Researcher: The target is 2-polyprenyl-6-hydroxyphenyl methylase/3-demethylubiquinone-9 3-methyltransferase from Lewinellaceae.

Target sequence: MGKSSLSWRWRVAQSLEHRWWRRYLHGQSPRAYLTAKNEYWRKLLAQLDWPVEDGLRVLDAGCGPAGIFMHLHDRQRVTAVDPLLSRYESLDIFARNRYPDVDFRELPLEQLVPAAPFDAIYCINAINHVSDWAGSLDALTAAARPGTRLLLTSDVHRHDWLQPVFRMLPGDLLHPQQHAATDYRTALTSRGWTIGREEVLRTERIFVYRAWVCTFEPSIPAG

Starting nanobody, numbered sequentially along the chain: QVQLVESGGGLVQAGGSLRLSCAASGSIFISILMGWYRQAPGKQRELVATIDIDDNTDYADSVKGRFTISRDNAKNTVYLQMNSLKPEDTAVYYCRHDDPYWWGIFAYWGQGTQVTVSS

Predicted complex (target, then binder):
Amino acid sequence: MGKSSLSWRWRVAQSLEHRWWRRYLHGQSPRAYLTAKNEYWRKLLAQLDWPVEDGLRVLDAGCGPAGIFMHLHDRQRVTAVDPLLSRYESLDIFARNRYPDVDFRELPLEQLVPAAPFDAIYCINAINHVSDWAGSLDALTAAARPGTRLLLTSDVHRHDWLQPVFRMLPGDLLHPQQHAATDYRTALTSRGWTIGREEVLRTERIFVYRAWVCTFEPSIPAG
Amino acid sequence: QVQLVESGGGLVQAGGSLRLSCAASGSIFISILMGWYRQAPGKQRELVATIDIDDNTDYADSVKGRFTISRDNAKNTVYLQMNSLKPEDTAVYYCRHDDPYWWGIFAYWGQGTQVTVSS
Repeated sequence: MGKSSLSWRWRVAQSLEHRWWRRYLHGQSPRAYLTAKNEYWRKLLAQLDWPVEDGLRVLDAGCGPAGIFMHLHDRQRVTAVDPLLSRYESLDIFARNRYPDVDFRELPLEQLVPAAPFDAIYCINAINHVSDWAGSLDALTAAARPGTRLLLTSDVHRHDWLQPVFRMLPGDLLHPQQHAATDYRTALTSRGWTIGREEVLRTERIFVYRAWVCTFEPSIPAG
Repeated sequence: QVQLVESGGGLVQAGGSLRLSCAASGSIFISILMGWYRQAPGKQRELVATIDIDDNTDYADSVKGRFTISRDNAKNTVYLQMNSLKPEDTAVYYCRHDDPYWWGIFAYWGQGTQVTVSS
């Protein structure tokens, strides 16, 4: 597969994402923003009936400057991965030393090789921004053990019939990973994930923000 | 989608009071900043009052001491208590909710509610 065909799109998307964060936070109270993000995390987990069990090893994949690590860090053993952590330090809302118990890793998701599997994995609004979509899903799967729970969220096209057209027109620099809901379901199930819930979190003009709540149940060969 | 429903407008005599409310409904939604704006005929829309998620408030000079903004987070609702109303307060009042979604601040506007202050 041609990773290079998406590499420049990914680098542009990463630049736009960082520029977006600087513009987005201009004039905003950092305290109010972090309060809002904590409330968002609480509501998201409650809406999905997602339990937070003390002491679990968990992965916040593609965490961003205000990822779910900020909500989980005092109850769970969190590893938080994002390629832009050093750039986020220039924002008023993020400093790694505010979360001394979180294991921060500055690398692209597809390059993660954990020493041990995680009990739960969060990949929230991150997979659609990576340079290697399939490789990132492989990395998440390699970080799992049988029974690992995965919460994956992404914006997908509202009308699946448009997906083949957008893939043929790679000029959309704002959406470097353009996959339909059916692509996500197939990619997850083919890797051994059982999808227990699929839920629409928000509907926008041409995108639907979806959540997949999965459990890693790899097939046992017939013997 | 998120939808905002305004209520509480109407006709009132000068010196009277009205309470506007604006409820946000839809999928998952957090309001980091809520506010009321107004637009009189032939004029630009102007800010009236804001309240953020930490309950910090701000008011236009023309309404300070007369208007009070408040919120109910459990109901995703913002209120504007308008006392000592003047004819110059006559306008369409719009609520705005800013939702700090991971892609940016998504500003949602209500359809507006008419406030008319007579004589």

Modeller: Every verdict on binding is computed from predicted structures, with nothing measured.

Researcher: What happens on mutating the binder's isoleucine 53 to glutamine and glycine 104 to tyrosine?

Modeller: Computed binding goes down sharply. Ile53 in CDR2 rests against the target's helical Ala32, Thr35 and Ala36, while Gly104 in CDR3 only grazes target Trp20 and Tyr24. Glutamine may be too polar for that helix face, but the variant cannot be placed reliably, so its contacts are unknown.

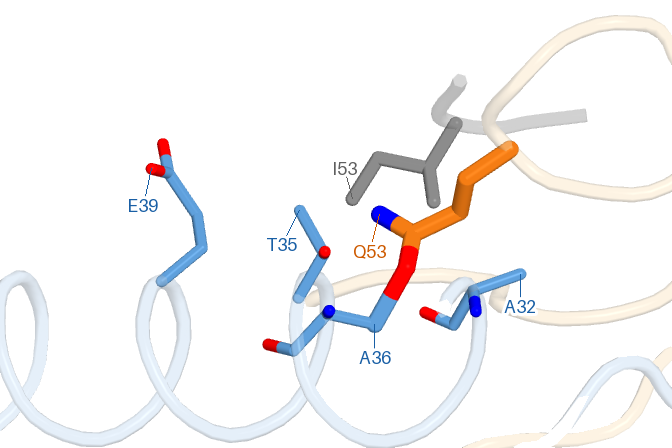
Isoleucine 53 to glutamine beside target Ala32, Thr35 and Ala36, with the old side chain gray, the new one orange and target residues blue. Here and below, any dashes link polar atoms that lie close in one sampled model; the description keeps to bonds found in a majority of the models.

Researcher: And isoleucine 30 to asparagine with tryptophan 103 to lysine?

Modeller: That is a much poorer predicted binder than the start. Ile30 in CDR1 lies against target Ala36, Glu39, Tyr40 and Lys43, and Trp103 in CDR3 against target Asn125 and Asp155. Both mutations trade hydrophobic bulk for polarity, a plausible cost, though no dependable pose emerges.

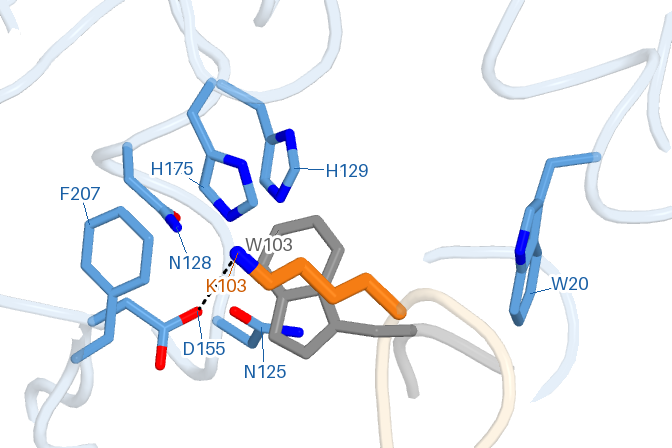
Tryptophan 103 to lysine near target Trp20, Asn125 and Asp155.

Researcher: What about isoleucine 53 to methionine and proline 100 to glutamate?

Modeller: Predicted affinity decreases greatly. Pro100 in CDR3 touches target Tyr33, and a charged, flexible replacement may suit that ring poorly. With the new placement uncertain, either mutation could be responsible.

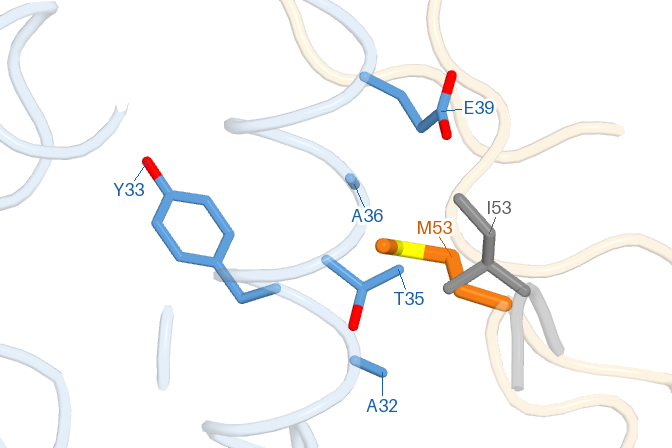
Isoleucine 53 to methionine, overlaid on the earlier pose, near target Ala32, Thr35 and Ala36.

Researcher: Isoleucine 28 to valine and tyrosine 101 to lysine?

Modeller: The pair scores far below the start. Ile28 in CDR1 nestles among target Tyr40, Lys43, Leu44 and Leu201, and Tyr101 in CDR3 leans on target Arg202. Lysine might repel that arginine, but there is no trustworthy pose to show it.

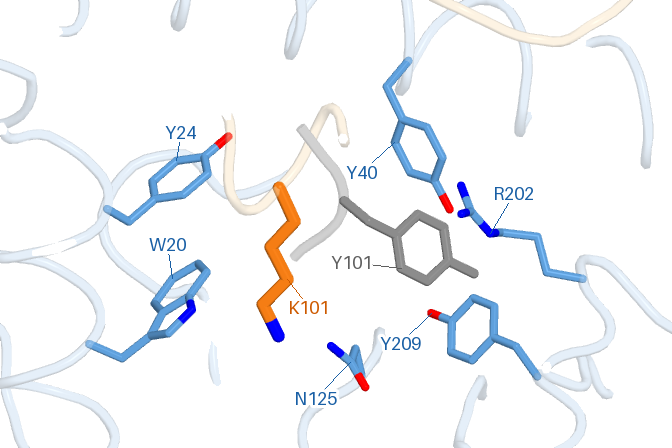
Tyrosine 101 to lysine, overlaid on the earlier pose, near target Tyr40, Arg202 and Tyr209.

Researcher: How do tyrosine 101 to arginine and tryptophan 103 to phenylalanine fare?

Modeller: Computed binding goes down, and the new contacts are unresolved. A positive charge again replaces the ring beside target Arg202, and phenylalanine offers less surface to target Asn125 and Asp155. Either could matter.

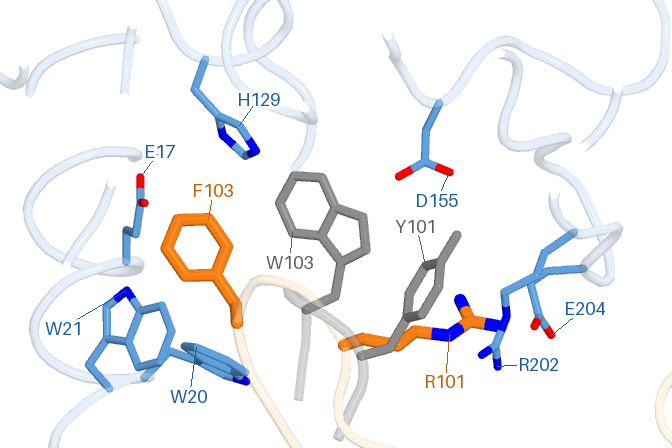
Tryptophan 103 to phenylalanine and tyrosine 101 to arginine, overlaid on the earlier pose, near target Trp20, Asp155 and Arg202.

Researcher: Serine 27 to glycine with isoleucine 53 to glutamate?

Modeller: The modelled interface deteriorates badly, leaving no reliable placement. Ser27 in CDR1 hydrogen-bonds to the backbone of target Leu201. Glycine lacks its hydroxyl, and glutamate is probably a poor partner for the target alanines that Ile53 covers.

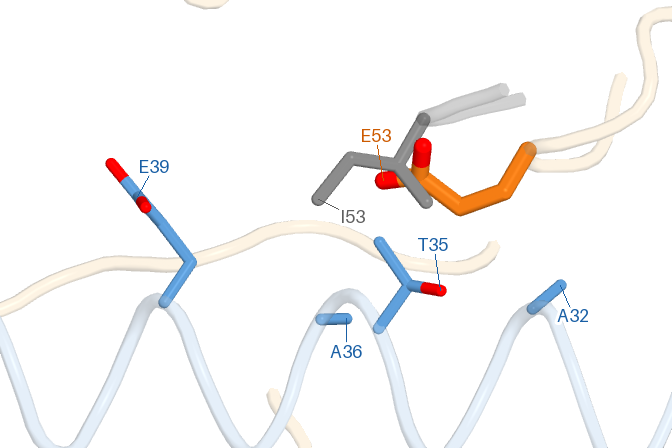
Isoleucine 53 to glutamate near target Ala32, Ala36 and Glu39.

Researcher: What of isoleucine 53 to leucine and tryptophan 103 to phenylalanine?

Modeller: This too scores far below the start. Both positions stay hydrophobic, so shape may matter, against either the target helix or target Asn125 and Asp155. The pose is too uncertain to say.

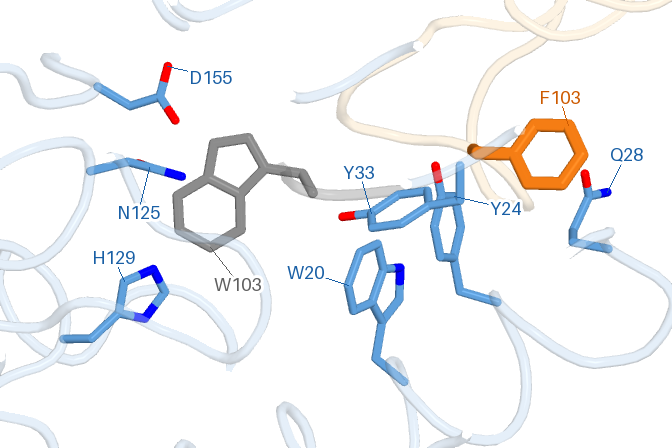
Tryptophan 103 to phenylalanine, overlaid on the earlier pose, near target Trp20, Asn125 and Asp155.

Researcher: And isoleucine 30 to leucine with tyrosine 108 to asparagine?

Modeller: Predicted affinity decreases steeply, so the start remains the current lead. Tyr108 in CDR3 hydrogen-bonds to target Arg202 and Glu204. Asparagine may not reach them, and leucine may fit the target helix differently, but the variant's contacts are unclear.

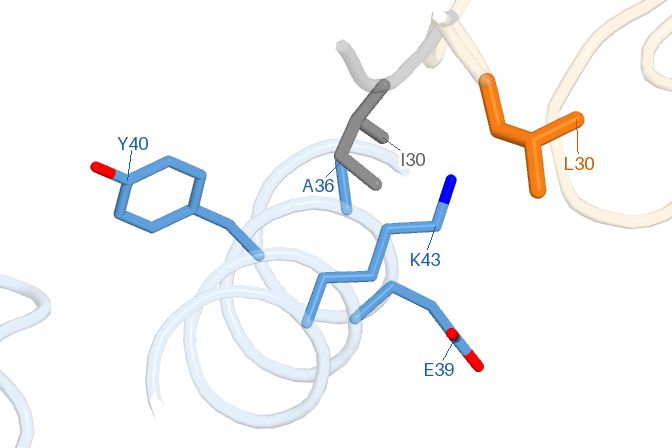
Isoleucine 30 to leucine, overlaid on the earlier pose, near target Ala36, Glu39, Tyr40 and Lys43.

Researcher: Proline 100 to leucine and tyrosine 101 to phenylalanine?

Modeller: Computed binding goes up sharply, and this becomes the current lead. Leu100 keeps proline's contact with target Tyr33 and adds Ala36 and Lys37. Phe101 keeps target Arg202 and adds Tyr40, Leu201 and Tyr209. Broader nonpolar packing from the pair seems to outweigh losses in CDR1, where Ser27 gives up its hydrogen bond and Ile28 leaves target Lys43 and Leu201.

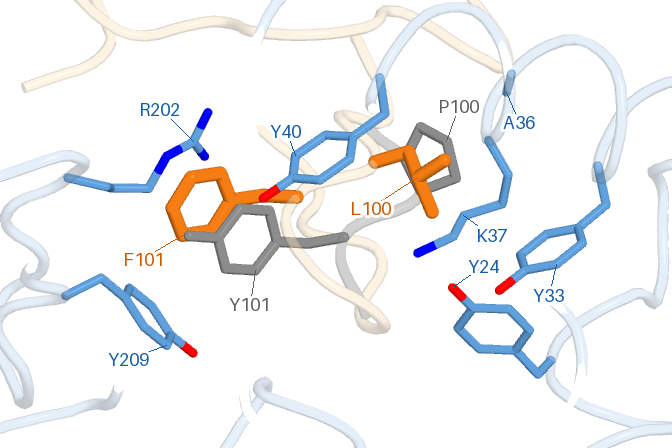
Tyrosine 101 to phenylalanine and proline 100 to leucine near target Tyr33, Lys37, Tyr40 and Arg202.

Researcher: What about tryptophan 102 to phenylalanine, tryptophan 103 to serine, glycine 104 to aspartate and phenylalanine 106 to tyrosine, all in CDR3?

Modeller: The modelled interface improves, and all four carry forward. The pose shifts. Phe102 retains target Lys37, Tyr40 and Asn125, while exchanging Ser154 and Tyr209 for the hydrophobic Trp41 and Ile124. Position 103 moves from target Asn125 to Trp21. Tyr106 settles against target Arg202, Glu204 and Phe207, whereas phenylalanine made only glancing contact. Asp104, like glycine, has no consistent partner. The loop may seat better, but no single mutation can take credit.

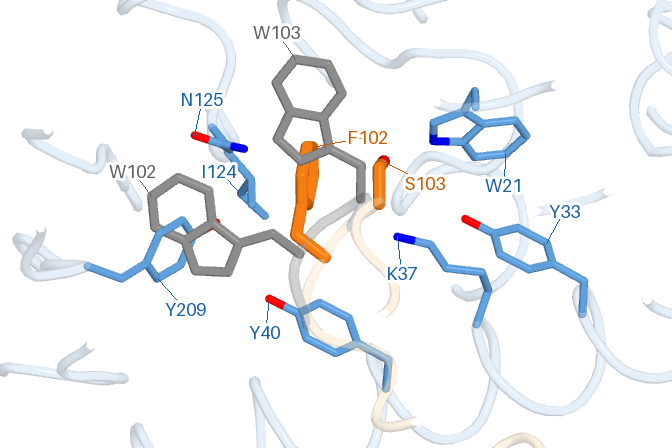
Tryptophan 102 to phenylalanine and tryptophan 103 to serine near target Trp21, Tyr40, Ile124 and Asn125.

Researcher: Phenylalanine 29 to serine and isoleucine 32 to leucine, in CDR1?

Modeller: That scores below the current lead. Ser29 keeps the backbone hydrogen bond to target Lys43 but loses the ring's packing against Tyr40, Lys43 and Leu44. Leu32 keeps target Tyr33 and trades Ala36 for Tyr24 and Ala32. Binder Ile28 picks up target Tyr40 and Leu44, apparently without compensating fully.

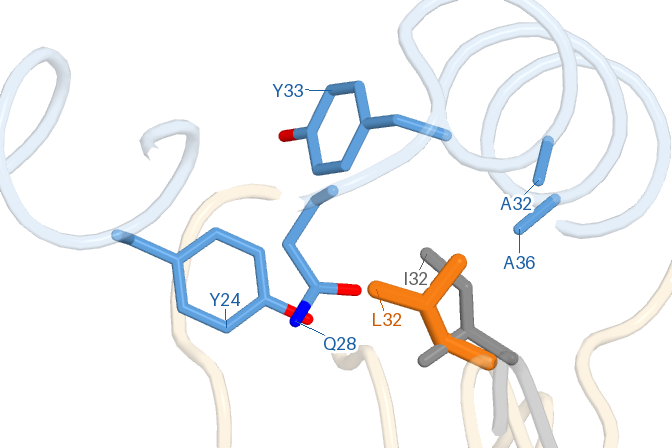
Isoleucine 32 to leucine near target Tyr24, Ala32, Tyr33 and Ala36.

Researcher: And phenylalanine 29 to serine with aspartate 58 to asparagine?

Modeller: It is a poorer predicted binder. Position 58 in CDR2 has no stable target contact either way, while Ser29 again sheds the ring's packing. That loss is the likeliest cause in both rounds.

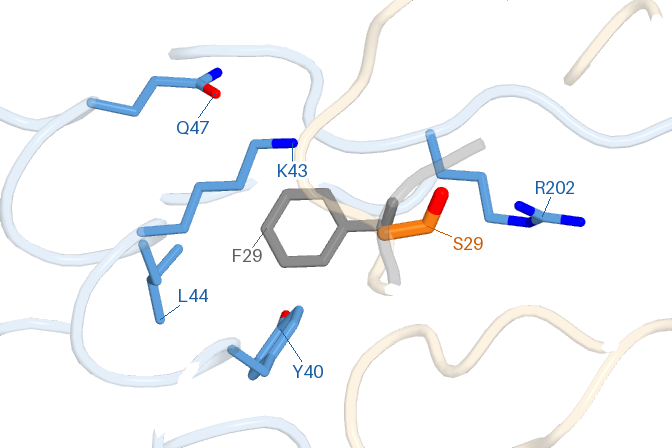
Phenylalanine 29 to serine near target Tyr40, Lys43 and Leu44.

Researcher: Phenylalanine 102 to tryptophan and isoleucine 105 to tryptophan?

Modeller: Predicted affinity decreases greatly. Trp102 touches the same target residues as phenylalanine, while position 105 in CDR3 swaps target Tyr24 for Gln28. The extra bulk may fit poorly, but these contacts hardly explain so large a drop.

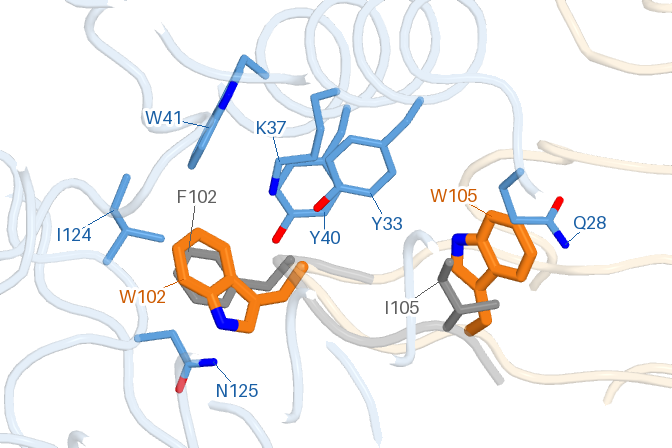
Phenylalanine 102 to tryptophan and isoleucine 105 to tryptophan near target Gln28, Tyr40, Trp41 and Ile124.

Researcher: What about isoleucine 30 to valine with aspartate 58 to asparagine?

Modeller: This is a better predicted binder and becomes the current lead. Val30 keeps target Ala36, Glu39 and Tyr40, and Asn58 still lacks a steady partner. Nearby, Ser27 regains its bond to target Leu201 and Ile28 gains target Tyr40 and Leu44. Meanwhile Phe29 stops packing against target Tyr40 and Lys43, and binder Asp52 leaves target Ala32. The smaller valine may let CDR1 resettle, though its effect is not isolated.

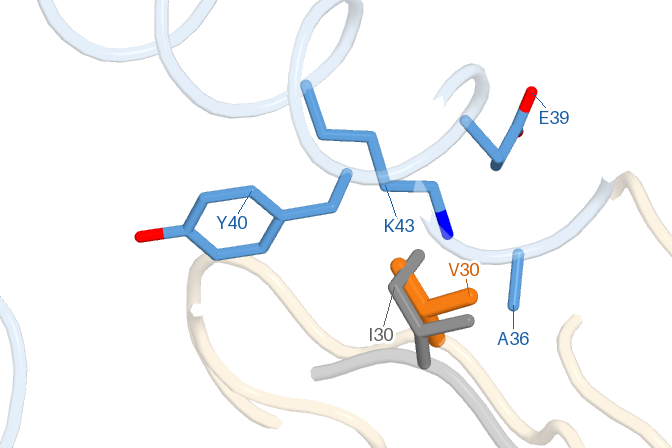
Isoleucine 30 to valine near target Ala36, Glu39 and Tyr40.

Researcher: Serine 27 to lysine, isoleucine 28 to phenylalanine, isoleucine 32 to valine and tyrosine 108 to glutamine?

Modeller: Computed binding goes down. Lys27 loses the bond to target Leu201. Phe28 keeps target Tyr40, Lys43 and Leu44 but loses Gln47, Leu201 and a backbone bond to Arg202. Val32 only brushes the target, and Gln108 forfeits the hydrogen bonds to target Arg202 and Glu204. Any of these losses could contribute.

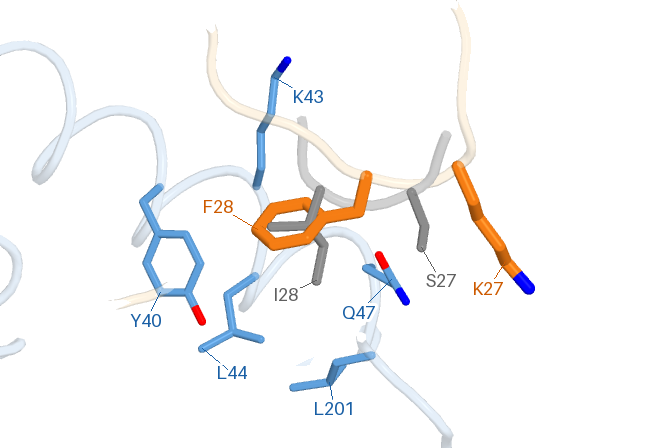
Isoleucine 28 to phenylalanine and serine 27 to lysine near target Tyr40, Leu44, Gln47 and Leu201.

Researcher: And serine 27 to arginine, isoleucine 28 to leucine, phenylalanine 29 to tyrosine and aspartate 104 to tyrosine?

Modeller: Predicted affinity is essentially unchanged, so the current lead stays. Arg27 replaces the bond to target Leu201 with a salt bridge to Glu199 and a backbone bond to Arg202. Leu28 preserves isoleucine's packing but not its backbone bond, and Tyr29 still bonds to target Lys43. Tyr104 reaches target Trp161 and Tyr209, while binder Leu100 loses target Tyr40. Gains and losses appear to cancel.

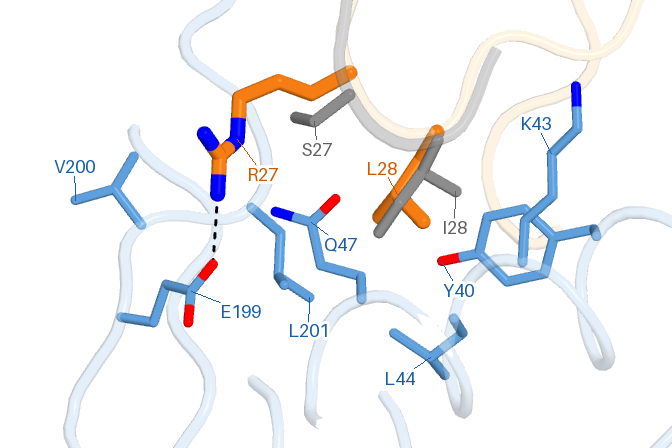
Isoleucine 28 to leucine and serine 27 to arginine near target Tyr40, Leu44, Glu199 and Leu201.

Researcher: Serine 27 to glutamate and aspartate 54 to tryptophan?

Modeller: The modelled interface deteriorates severely. Asp54 in CDR2 forms a salt bridge with target Arg31 and hydrogen bonds with Thr35 and the Ala32 backbone. Trp54 instead lies against target Ala36, Glu39, Tyr40 and Lys43 in a different pose, where Glu27 has no lasting contact. Losing polar anchors at both positions may explain the move.

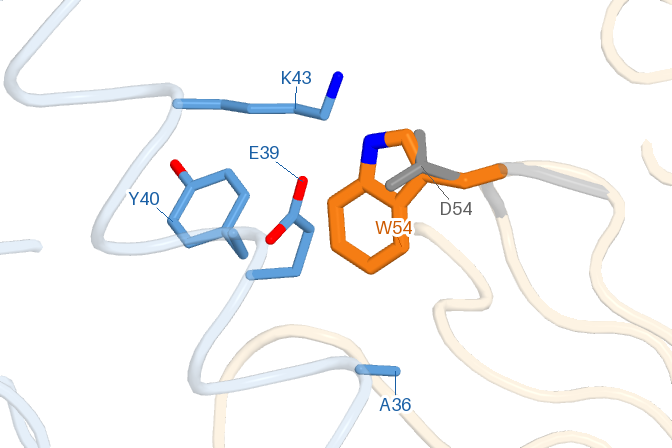
Aspartate 54 to tryptophan, with the old binder overlaid on the new pose, near target Ala36, Glu39, Tyr40 and Lys43.

Researcher: Which design comes out best?

Modeller: The current lead, a far better predicted binder than the start, with a confidently modelled interface. It carries Val30, Asn58, Leu100, Phe101, Phe102, Ser103, Asp104 and Tyr106.

Its sequence: QVQLVESGGGLVQAGGSLRLSCAASGSIFVSILMGWYRQAPGKQRELVATIDIDDNTNYADSVKGRFTISRDNAKNTVYLQMNSLKPEDTAVYYCRHDDLFFSDIYAYWGQGTQVTVSS

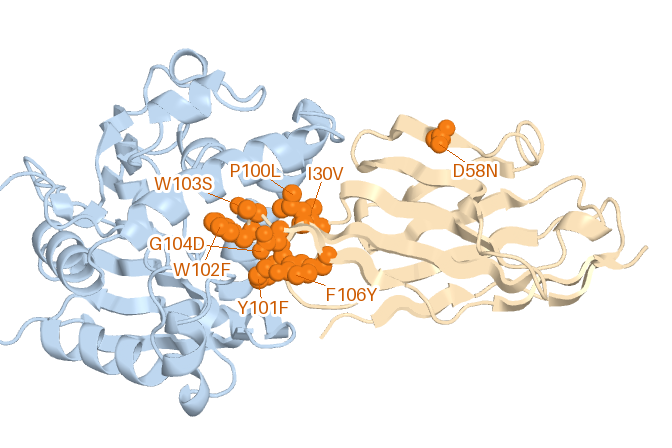
The whole final complex, with the target pale blue, the binder pale orange and side chains that differ from the start as orange spheres.

Researcher: What does this target want from a binder?

Modeller: The predictions favor hydrophobic packing around target Tyr40 and its helix. In the binder, that means leucine at 100 and phenylalanines at 101 and 102, supported by aliphatic side chains at 28, 30, 32, 53 and 105 and probably an aromatic at 29. They also favor polar anchors around that patch: Asp54 for target Arg31 and Thr35, Asp99 for target Arg202, Tyr108 for target Arg202 and Glu204, and Tyr106 for target Tyr209.

They disfavor variants that replace binder Ile53 or Tyr108, put positive charge at 101 or serine at 29, or bring tryptophan to 54 or 105. Each of those mutations comes with others, so the individual warnings remain inferences.